# Building a Minibinder Interface on an Rrf2 Family Transcriptional Regulator

The target is an Rrf2 family transcriptional regulator from a Nitrospirota bacterium, possibly one domain of it.

Target sequence: MQITRETDYAIRCILYLAGKDGNSAVVGEISRDQAVPRTFAAKIMQKLHKAGLVVSTRGVKGGYTLNRTPEEITLLEIVEAIEGPISINICVIDKNSCERQPHCNVHPVWVEIRDLLVEKLRSYTLDKLINNNPPSGDNTTGRRRA

Starting binder, 90 residues: SLRELERRVIAAMEELLDAANRLLGLKLYREQNGDEDDEDEEEEIRRARRAFNAARRPFKALYREYKKNGTDEELKEELDVLEEFSDDVA

The two are predicted to dock like this:
Amino acid sequence: MQITRETDYAIRCILYLAGKDGNSAVVGEISRDQAVPRTFAAKIMQKLHKAGLVVSTRGVKGGYTLNRTPEEITLLEIVEAIEGPISINICVIDKNSCERQPHCNVHPVWVEIRDLLVEKLRSYTLDKLINNNPPSGDNTTGRRRA
Amino acid sequence: SLRELERRVIAAMEELLDAANRLLGLKLYREQNGDEDDEDEEEEIRRARRAFNAARRPFKALYREYKKNGTDEELKEELDVLEEFSDDVA
């Protein structure tokens, strides 16, 4: 499984909003500061709006504001807003995709793996991502020991 | 020339993108607030739609020409994204 460039851009866009005063920004600002082409940023913000993650700012051309607090918005929601429902294999999300599905010995394994991925993505909120410092080999481990 | 065509399609892309964002922003804000009787808001949307349509026509002509003759694959990808976005906004 590999996230798309559009999903990577979407994560950049919404993290940028979450870090701004009032959780608000315009598409041109996002594009400049996050190195996301303006066309992609515009389309991404529309998708995030359809998913209920942002709202439009009146009177501001290309302005968007987070619709919920960064503590309430999960990485799972962002990924699903762009990619749709997460699956490891098509049979996890489309019961008619495989004739063997009622008796398939592997289908339960794909469901389990998908559920683990979903749980991990849900465990990260925007506020955690804003403050996330990738561990060096030993510093993050040291922080958690206290 | 190819460089002049490139400059013209980029300018048309930026104008259409600005017009599309304005129109979309107004439409989404109206939808969020549910006020269908605000005449000032409706007039604003009508103006934005006229500007959007006026930007879209020259963009589509230049887009078609650049897809045929252009060499910058990243620009082609951006133009494709804008063409799709503008169809959704329409």
């Amino acid at each position: 499984m590999q996230i798309t460039r559009e999903t990577d851009y979407a994560i950049r866009c919404i993290l940028y909003l979450a870090g701004k005063d009032g959780n608000s920004a315009v598409v041109g600002e996002i594009s400049r500061d996050q190195a996301v082409p303006r066309t992609f940023a515009a389309k991404i913000m529309q998708k995030l709006h359809k998913a209920g993650l942002v709202v439009s700012t009146r009177g501001v051309k290309g302005g968007y504001t987070l619709n919920r607090t960064p503590e309430e918005i999960t990485l799972l929601e962002i990924v699903e807003a762009i990619e749709g429902p997460i699956s490891i294999n098509i049979c996890v999300i489309d019961k008619n995709s495989c004739e063997r599905q009622p008796h398939c010995n592997v289908h339960p394994v794909w469901v389990e793996i998908r559920d683990l991925l979903v749980e991990k993505l849900r465990s990260y909120t925007l506020d955690k991502l804003i403050n996330n410092n990738p561990p060096s080999g030993d510093n993050t481990t040291g922080r958690r020991r206290a | 020339s190819l460089r002049e065509l490139e400059r013209r399609v980029i300018a048309a892309m930026e104008e259409l993108l600005d017009a599309a964002n304005r129109l979309l922003g107004l439409k989404l804000y109206r939808e969020q607030n549910g006020d269908e009787d605000d005449e000032d808001e409706e007039e604003e949307i009508r103006r934005a739609r006229r500007a959007f349509n006026a930007a879209r026509r020259p963009f589509k002509a230049l887009y078609r020409e650049y897809k045929k003759n252009g060499t910058d694959e990243e620009l082609k990808e951006e133009l494709d994204v804008l063409e799709e976005f503008s169809d959704d906004v329409a």

Every structure and every verdict on binding below was computed; none has been tested by experiment.

## Helix 1 beside H49 and S56

Step 1 took the starting design as its template and made the mutation L28F. L28 sits on the binder's helix 1, where it packed against H49 and S56 of the target. Here L28F was examined, and predicted binding to the target was essentially unaffected by it. F28 kept H49 but lost S56, and the hydrogen bond from the backbone of the binder's G25 to S56 disappeared as well. Phenylalanine is also large and nonpolar, which probably explains why so little changed. The template stayed as it was.

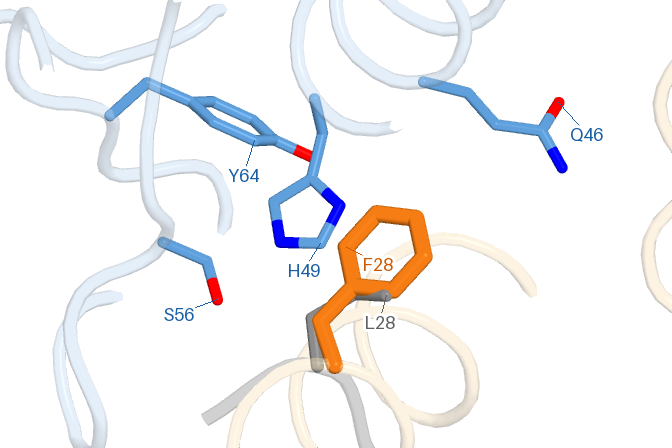
Close-up of L28F, with the old side chain in gray, the new one in orange and the target's Q46, H49, S56 and Y64 in blue. Dashes in these pictures mark polar contacts in a single prediction; the discussion ignores those that don't recur across predictions.

## Helices 1 and 3 around R38, K43 and K61

Step 2 paired L17Y, on helix 1, with F85M, on helix 3. L17 had packed on the target's R38 and T39, and F85 on A42, K43 and Q46. So here's the deal with the L17Y/F85M variant: it was predicted to bind the target worse. Y17 reached A42 in addition to its old partners, and the binder's E14 formed a salt bridge with R38, but M85 held only A42. Trading a flat aromatic ring for methionine may have cost contact at position 85, though the pair cannot be separated. The template was kept.

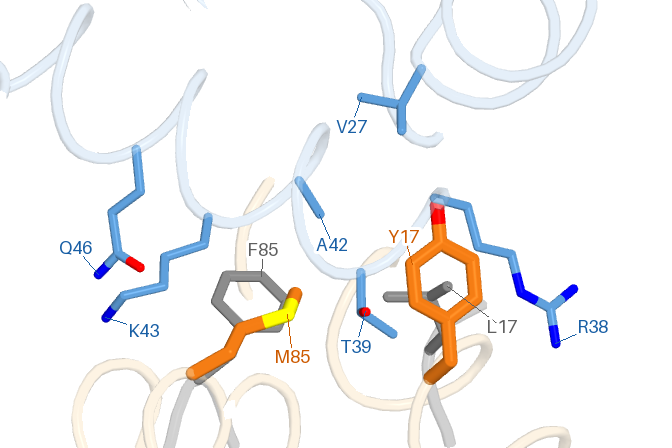
Close-up of L17Y/F85M with the target's V27, R38, T39, A42, K43 and Q46.

Step 3 reversed two charges on helix 1 with E14R/R22E. In the template E14 had no steady contact with the target, while R22 packed on K61. Predicted affinity after E14R/R22E stood below that of the running best. R14 still found no steady partner, and E22 stayed against K61. E22 should suit a lysine, so the likelier problem is R14, a positive charge placed near the target's R38; the paired design leaves that unproven. The template did not change.

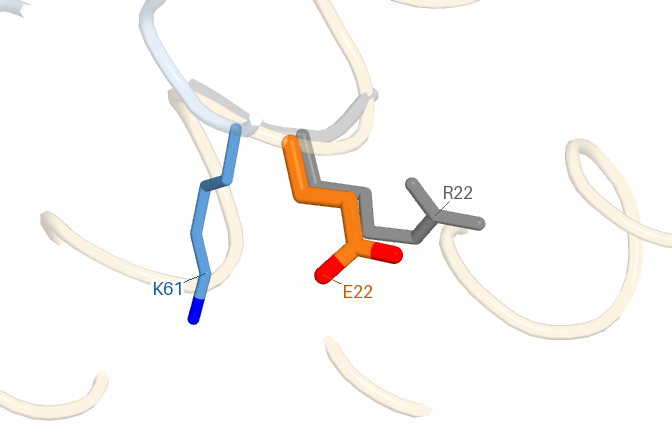
Close-up of R22E beside the target's K61.

Step 4 joined E14Y to F85K. E14 again started without a steady contact, and F85 lay over A42, K43 and Q46. Note: E14Y/F85K was expected to weaken the complex with the target severely. The model offered no binding arrangement reliable enough to read new contacts from. One plausible cause is that K85 set a positive charge beside the target's own K43, but E14Y may have contributed. The template carried on unaltered.

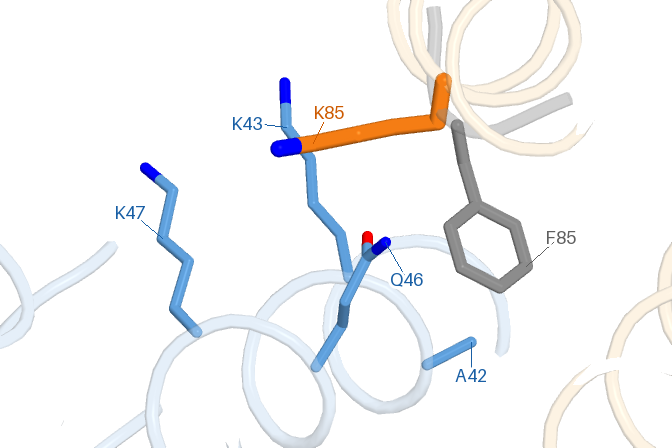
Close-up of F85K, laid onto the earlier design's pose, with the target's A42, K43, Q46 and K47.

## The R58 loop and the leucines of helix 1

Step 5 changed one residue, Y29M. Y29, on helix 1, packed on R58 in a loop of the target. Carrying Y29M, the complex with the target appeared, in the prediction, about as stable as the running best. M29 kept its place on R58. Nearby, G25 lost its backbone hydrogen bond to S56, and Q32 lost both its hydrogen bond to H49 and its packing on V55. Methionine is long and largely nonpolar, so it could probably cover R58 much as tyrosine did. The template remained in place.

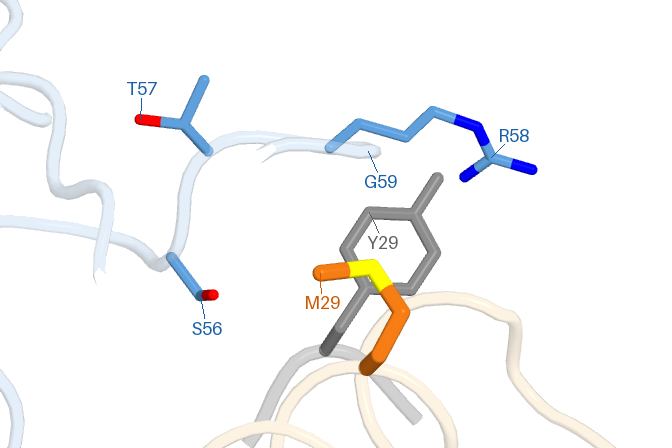
Close-up of Y29M with the target's S56, T57, R58 and G59.

Step 6 altered two leucines of helix 1 together, L17A/L24R. L17 packed on R38 and T39, and L24 on Q46. Here L17A/L24R was examined, and predicted binding to the target was greatly diminished by it. No dependable pose emerged, so the new contacts are unknown. The pair removed bulk at one position and put a charge in place of a nonpolar side chain at the other, and either change could have done the damage. The template was retained.

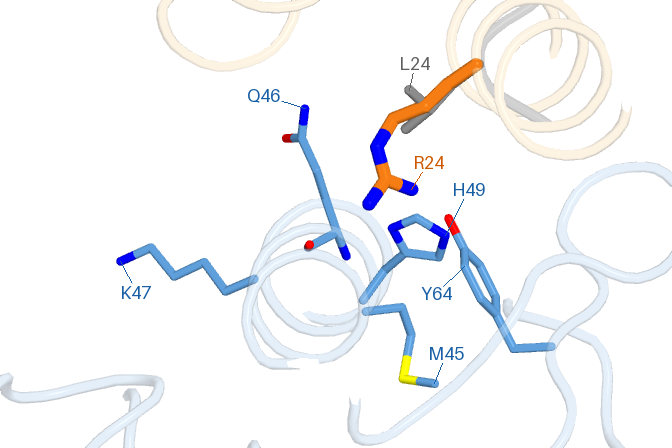
Close-up of L24R, laid onto the earlier design's pose, with the target's M45, Q46, K47, H49 and Y64.

Step 7 returned to position 17 with L17M alone, again starting from a leucine packed on R38 and T39. So here's the deal with the L17M variant: it was predicted to bind the target worse. Yet M17 touched the same two residues, and the binder's D18 even gained a salt bridge with K61. The contacts do not explain the drop. The template was left as it stood.

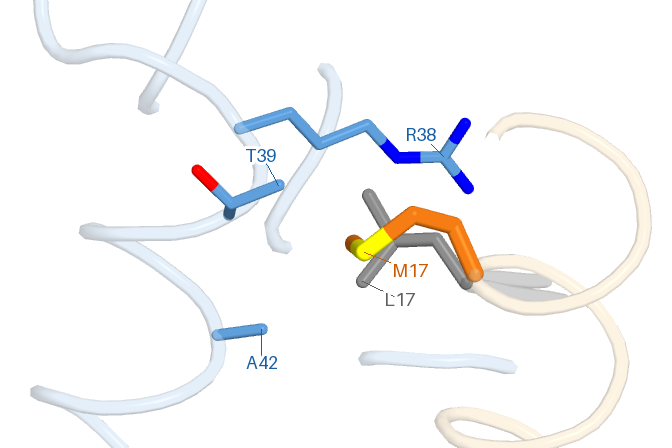
Close-up of L17M with the target's R38, T39 and A42.

## Position 85 and the far end of helix 1

Step 8 combined N33R, on helix 1, with F85Y, on helix 3. N33 had no steady contact with the target; F85 packed on A42, K43 and Q46. Predicted affinity after N33R/F85Y stood above that of the running best. R33 still made no steady contact, and Y85 covered the same three residues as before. Tyrosine keeps the aromatic ring and adds a polar group, which may suit the mixed surface of K43 and Q46, but N33R could also have helped. Both mutations were carried forward in a new template.

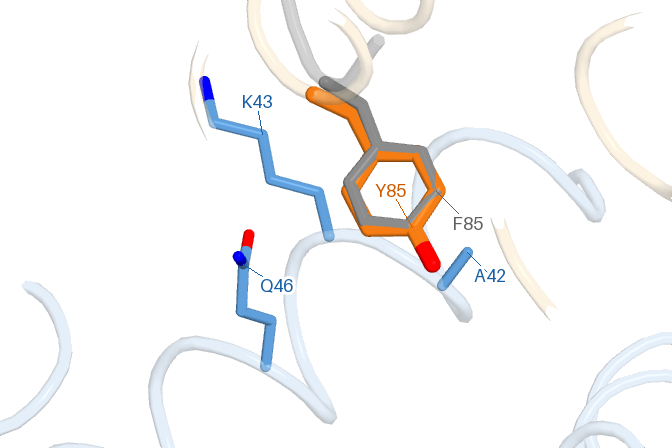
Close-up of F85Y with the target's A42, K43 and Q46.

Step 9 tested N21M/Q32L on helix 1. N21 only grazed A42, K61 and G62, whereas Q32 packed on V55 and S56 and its side chain hydrogen-bonded to the backbone of S56. Note: N21M/Q32L was expected to weaken the complex with the target severely. The model gave no trustworthy pose. Leucine cannot form the hydrogen bond that glutamine made, a likely part of the loss, although N21M was not tested separately. The step 8 template stayed.

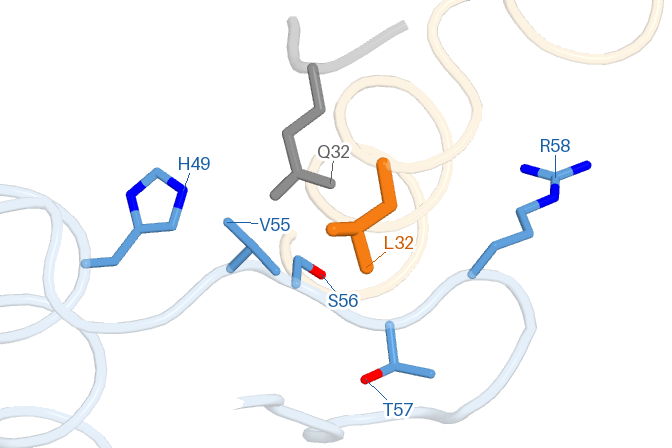
Close-up of Q32L, laid onto the earlier design's pose, with the target's H49, V55, S56, T57 and R58.

## The surface of Q46 and H49

Step 10 made L24T on helix 1 and D88P near the end of helix 3. L24 packed on Q46; D88 lightly brushed Q46 and K50. Carrying L24T/D88P, the complex with the target appeared, in the prediction, far less stable than the running best. T24 kept only a slight touch on Q46, P88 had no steady contact, and R22 came away from K61. Threonine is smaller and more polar than leucine, which may account for the lost packing, but the share due to D88P is unknown. The template was unchanged.

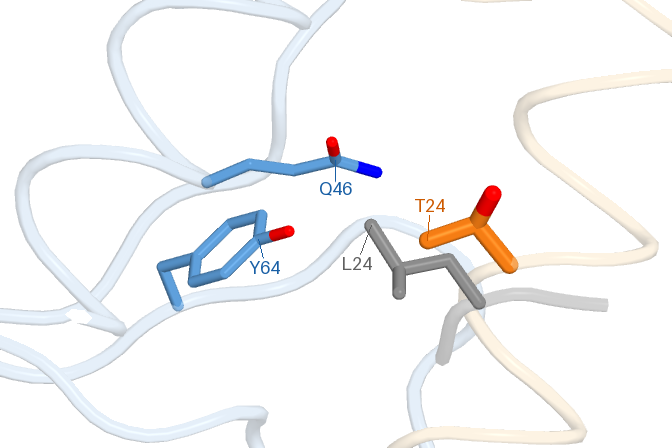
Close-up of L24T with the target's Q46 and Y64.

Step 11 repeated L28F, now on the newer template, where L28 still packed on H49 and S56. Here L28F was examined, and predicted binding to the target was again about the same. This time F28 touched Q46, H49, S56 and Y64. The larger ring probably reached more of the surface, but the wider contact brought no clear predicted gain. L28 stayed in the template.

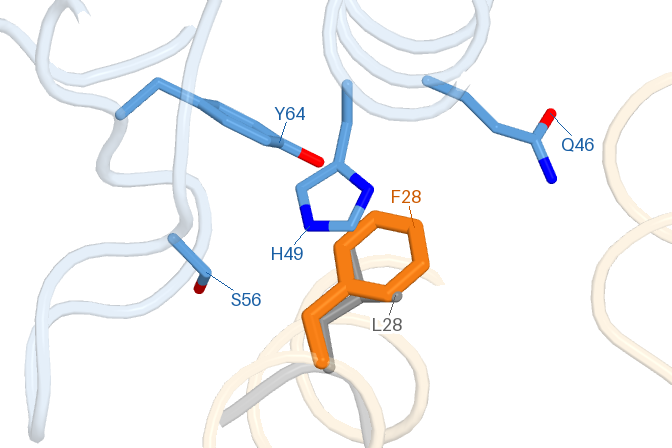
Close-up of L28F on the newer template, with the target's Q46, H49, S56 and Y64.

Step 12 enlarged the aromatic residue on helix 3 with Y85W. Y85 packed on A42, K43 and Q46. So here's the deal with the Y85W variant: it was predicted to bind the target worse. W85 still packed on A42 and K43 and formed a hydrogen bond to Q46. Elsewhere, M13 lost T39, L28 lost S56 and V81 lost K43. Tryptophan's greater size may have disturbed the surrounding fit. Y85 was kept.

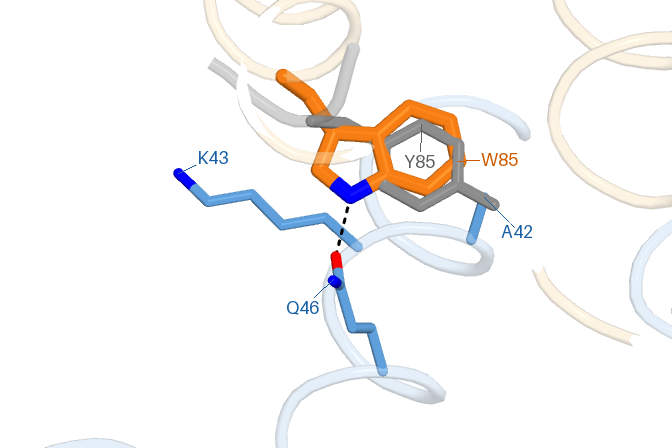
Close-up of Y85W with the target's A42, K43 and Q46.

## The R38 and T39 corner

Step 13 removed a charge from helix 1 with D18A. D18 formed a salt bridge with R38. Predicted affinity after D18A stood about level with that of the running best. A18 had no steady contact, but E14 formed a salt bridge with R38 instead. One acid probably stood in for the other. The template kept D18.

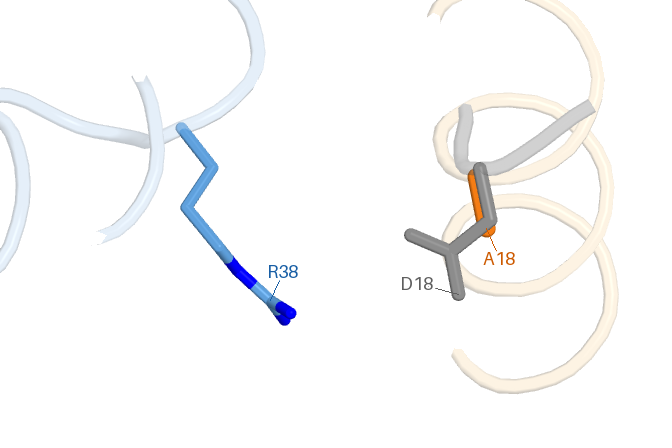
Close-up of D18A beside the target's R38.

Step 14 joined M13F, on helix 1, to E44K, on helix 2. M13 packed on T39, and E44 had no steady target contact. Note: M13F/E44K was expected to weaken the complex with the target severely. F13 remained on T39, and K44 still touched nothing steadily. D18 switched its salt bridge from R38 to K61, E14 took over R38, and L82 packed on T39. These contacts do not account for so large a drop. The template was not replaced.

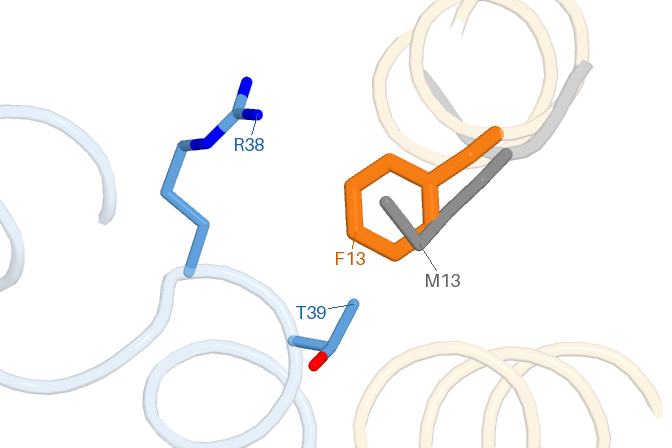
Close-up of M13F with the target's R38 and T39.

## Back along helix 1 and across to helix 3

Step 15 cut position 28 down with L28A, where leucine packed on H49 and S56. Carrying L28A, the complex with the target appeared, in the prediction, far less stable than the running best. A28 made only faint contact with those residues; R22 also lost K61, and Q32 its packing on S56. Alanine is probably too small to fill the space. Leucine was retained.

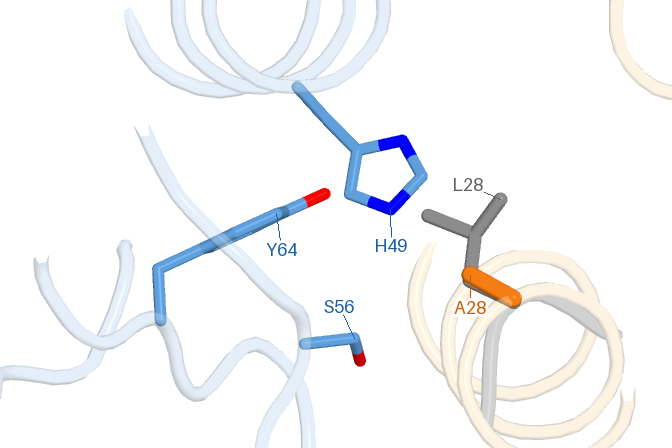
Close-up of L28A with the target's H49, S56 and Y64.

Step 16 changed N21V on helix 1, where N21 grazed A42, K61 and G62. Here N21V was examined, and predicted binding to the target was enhanced by it. V21 still made only light contact, now including V27. Y29 gained packing on S56 and T57, while R22 lost K61. A nonpolar side chain probably suits the neighborhood of V27 and A42 better than a polar one. N21V joined the template.

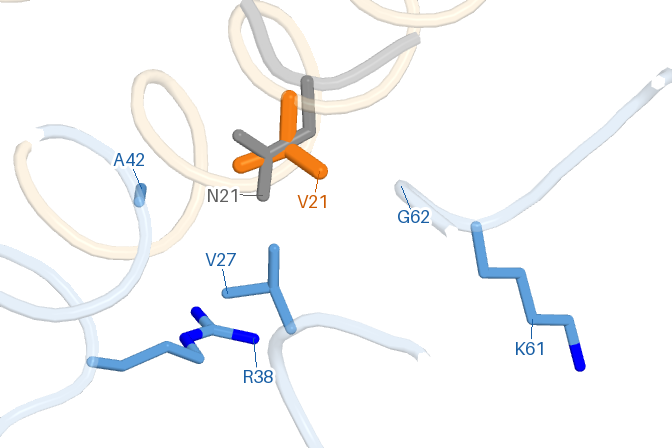
Close-up of N21V with the target's V27, R38, A42, K61 and G62.

Step 17 paired E14R, on helix 1, with L82Y, on helix 3. E14 lightly touched R38, and L82 lightly touched T39. So here's the deal with the E14R/L82Y variant: it was predicted to bind the target far worse. No reliable pose was available. R14 would have brought like charges together near R38, a possible cause, but L82Y cannot be excluded. The template from step 16 stood.

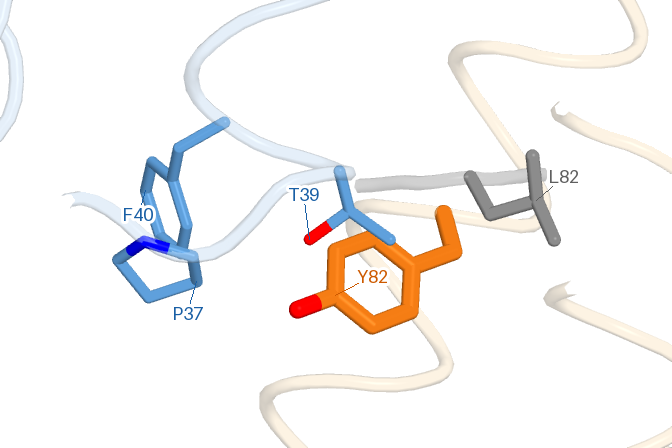
Close-up of L82Y, laid onto the earlier design's pose, with the target's P37, T39 and F40.

## The finished interface

The best design carried N21V, N33R and F85Y, and was predicted to bind far better than the starting one.

Final binder: SLRELERRVIAAMEELLDAAVRLLGLKLYREQRGDEDDEDEEEEIRRARRAFNAARRPFKALYREYKKNGTDEELKEELDVLEEYSDDVA

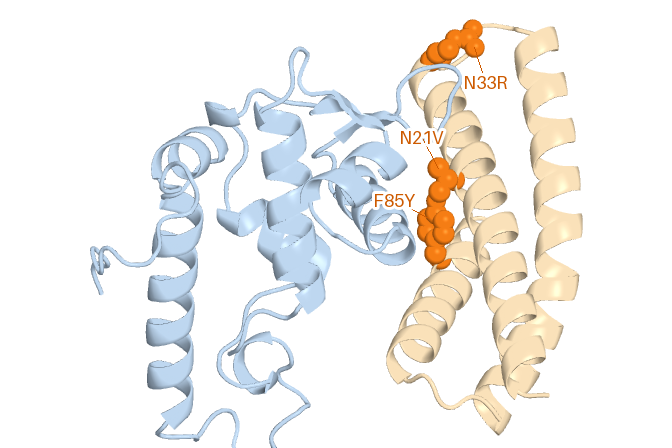
The whole final complex, with the target in pale blue, the binder in pale orange, and the side chains that differ from the start as orange spheres.

## What this target wants from a binder

The predictions favor a helix 1 with a nonpolar face. Position 28 needs bulk against H49: leucine and phenylalanine served about equally, and alanine did not. Position 17 favors leucine, since even methionine scored lower on its own. Position 24 probably wants a nonpolar residue over Q46, though both replacements there were tested in pairs. Valine suits position 21 better than asparagine. Position 29 is more forgiving, accepting tyrosine or methionine over R58.

At position 32, glutamine's hydrogen bonding to S56 looks worth keeping, although its only replacement came with a second mutation. Position 85 favors a phenylalanine or tyrosine ring over A42, K43 and Q46; tryptophan appears too much, while methionine and lysine fell only in paired tests.

The target's surface is rich in positive charge, so acids suit it. D18 or E14 can answer R38, and E77 and E84 formed salt bridges with R5 and K43, though neither was ever mutated. Arginine at position 14 is best avoided, with the caution that it was never tried alone. Finally, a tally of contacts is a poor guide by itself: L17M kept its contacts and still lost predicted affinity.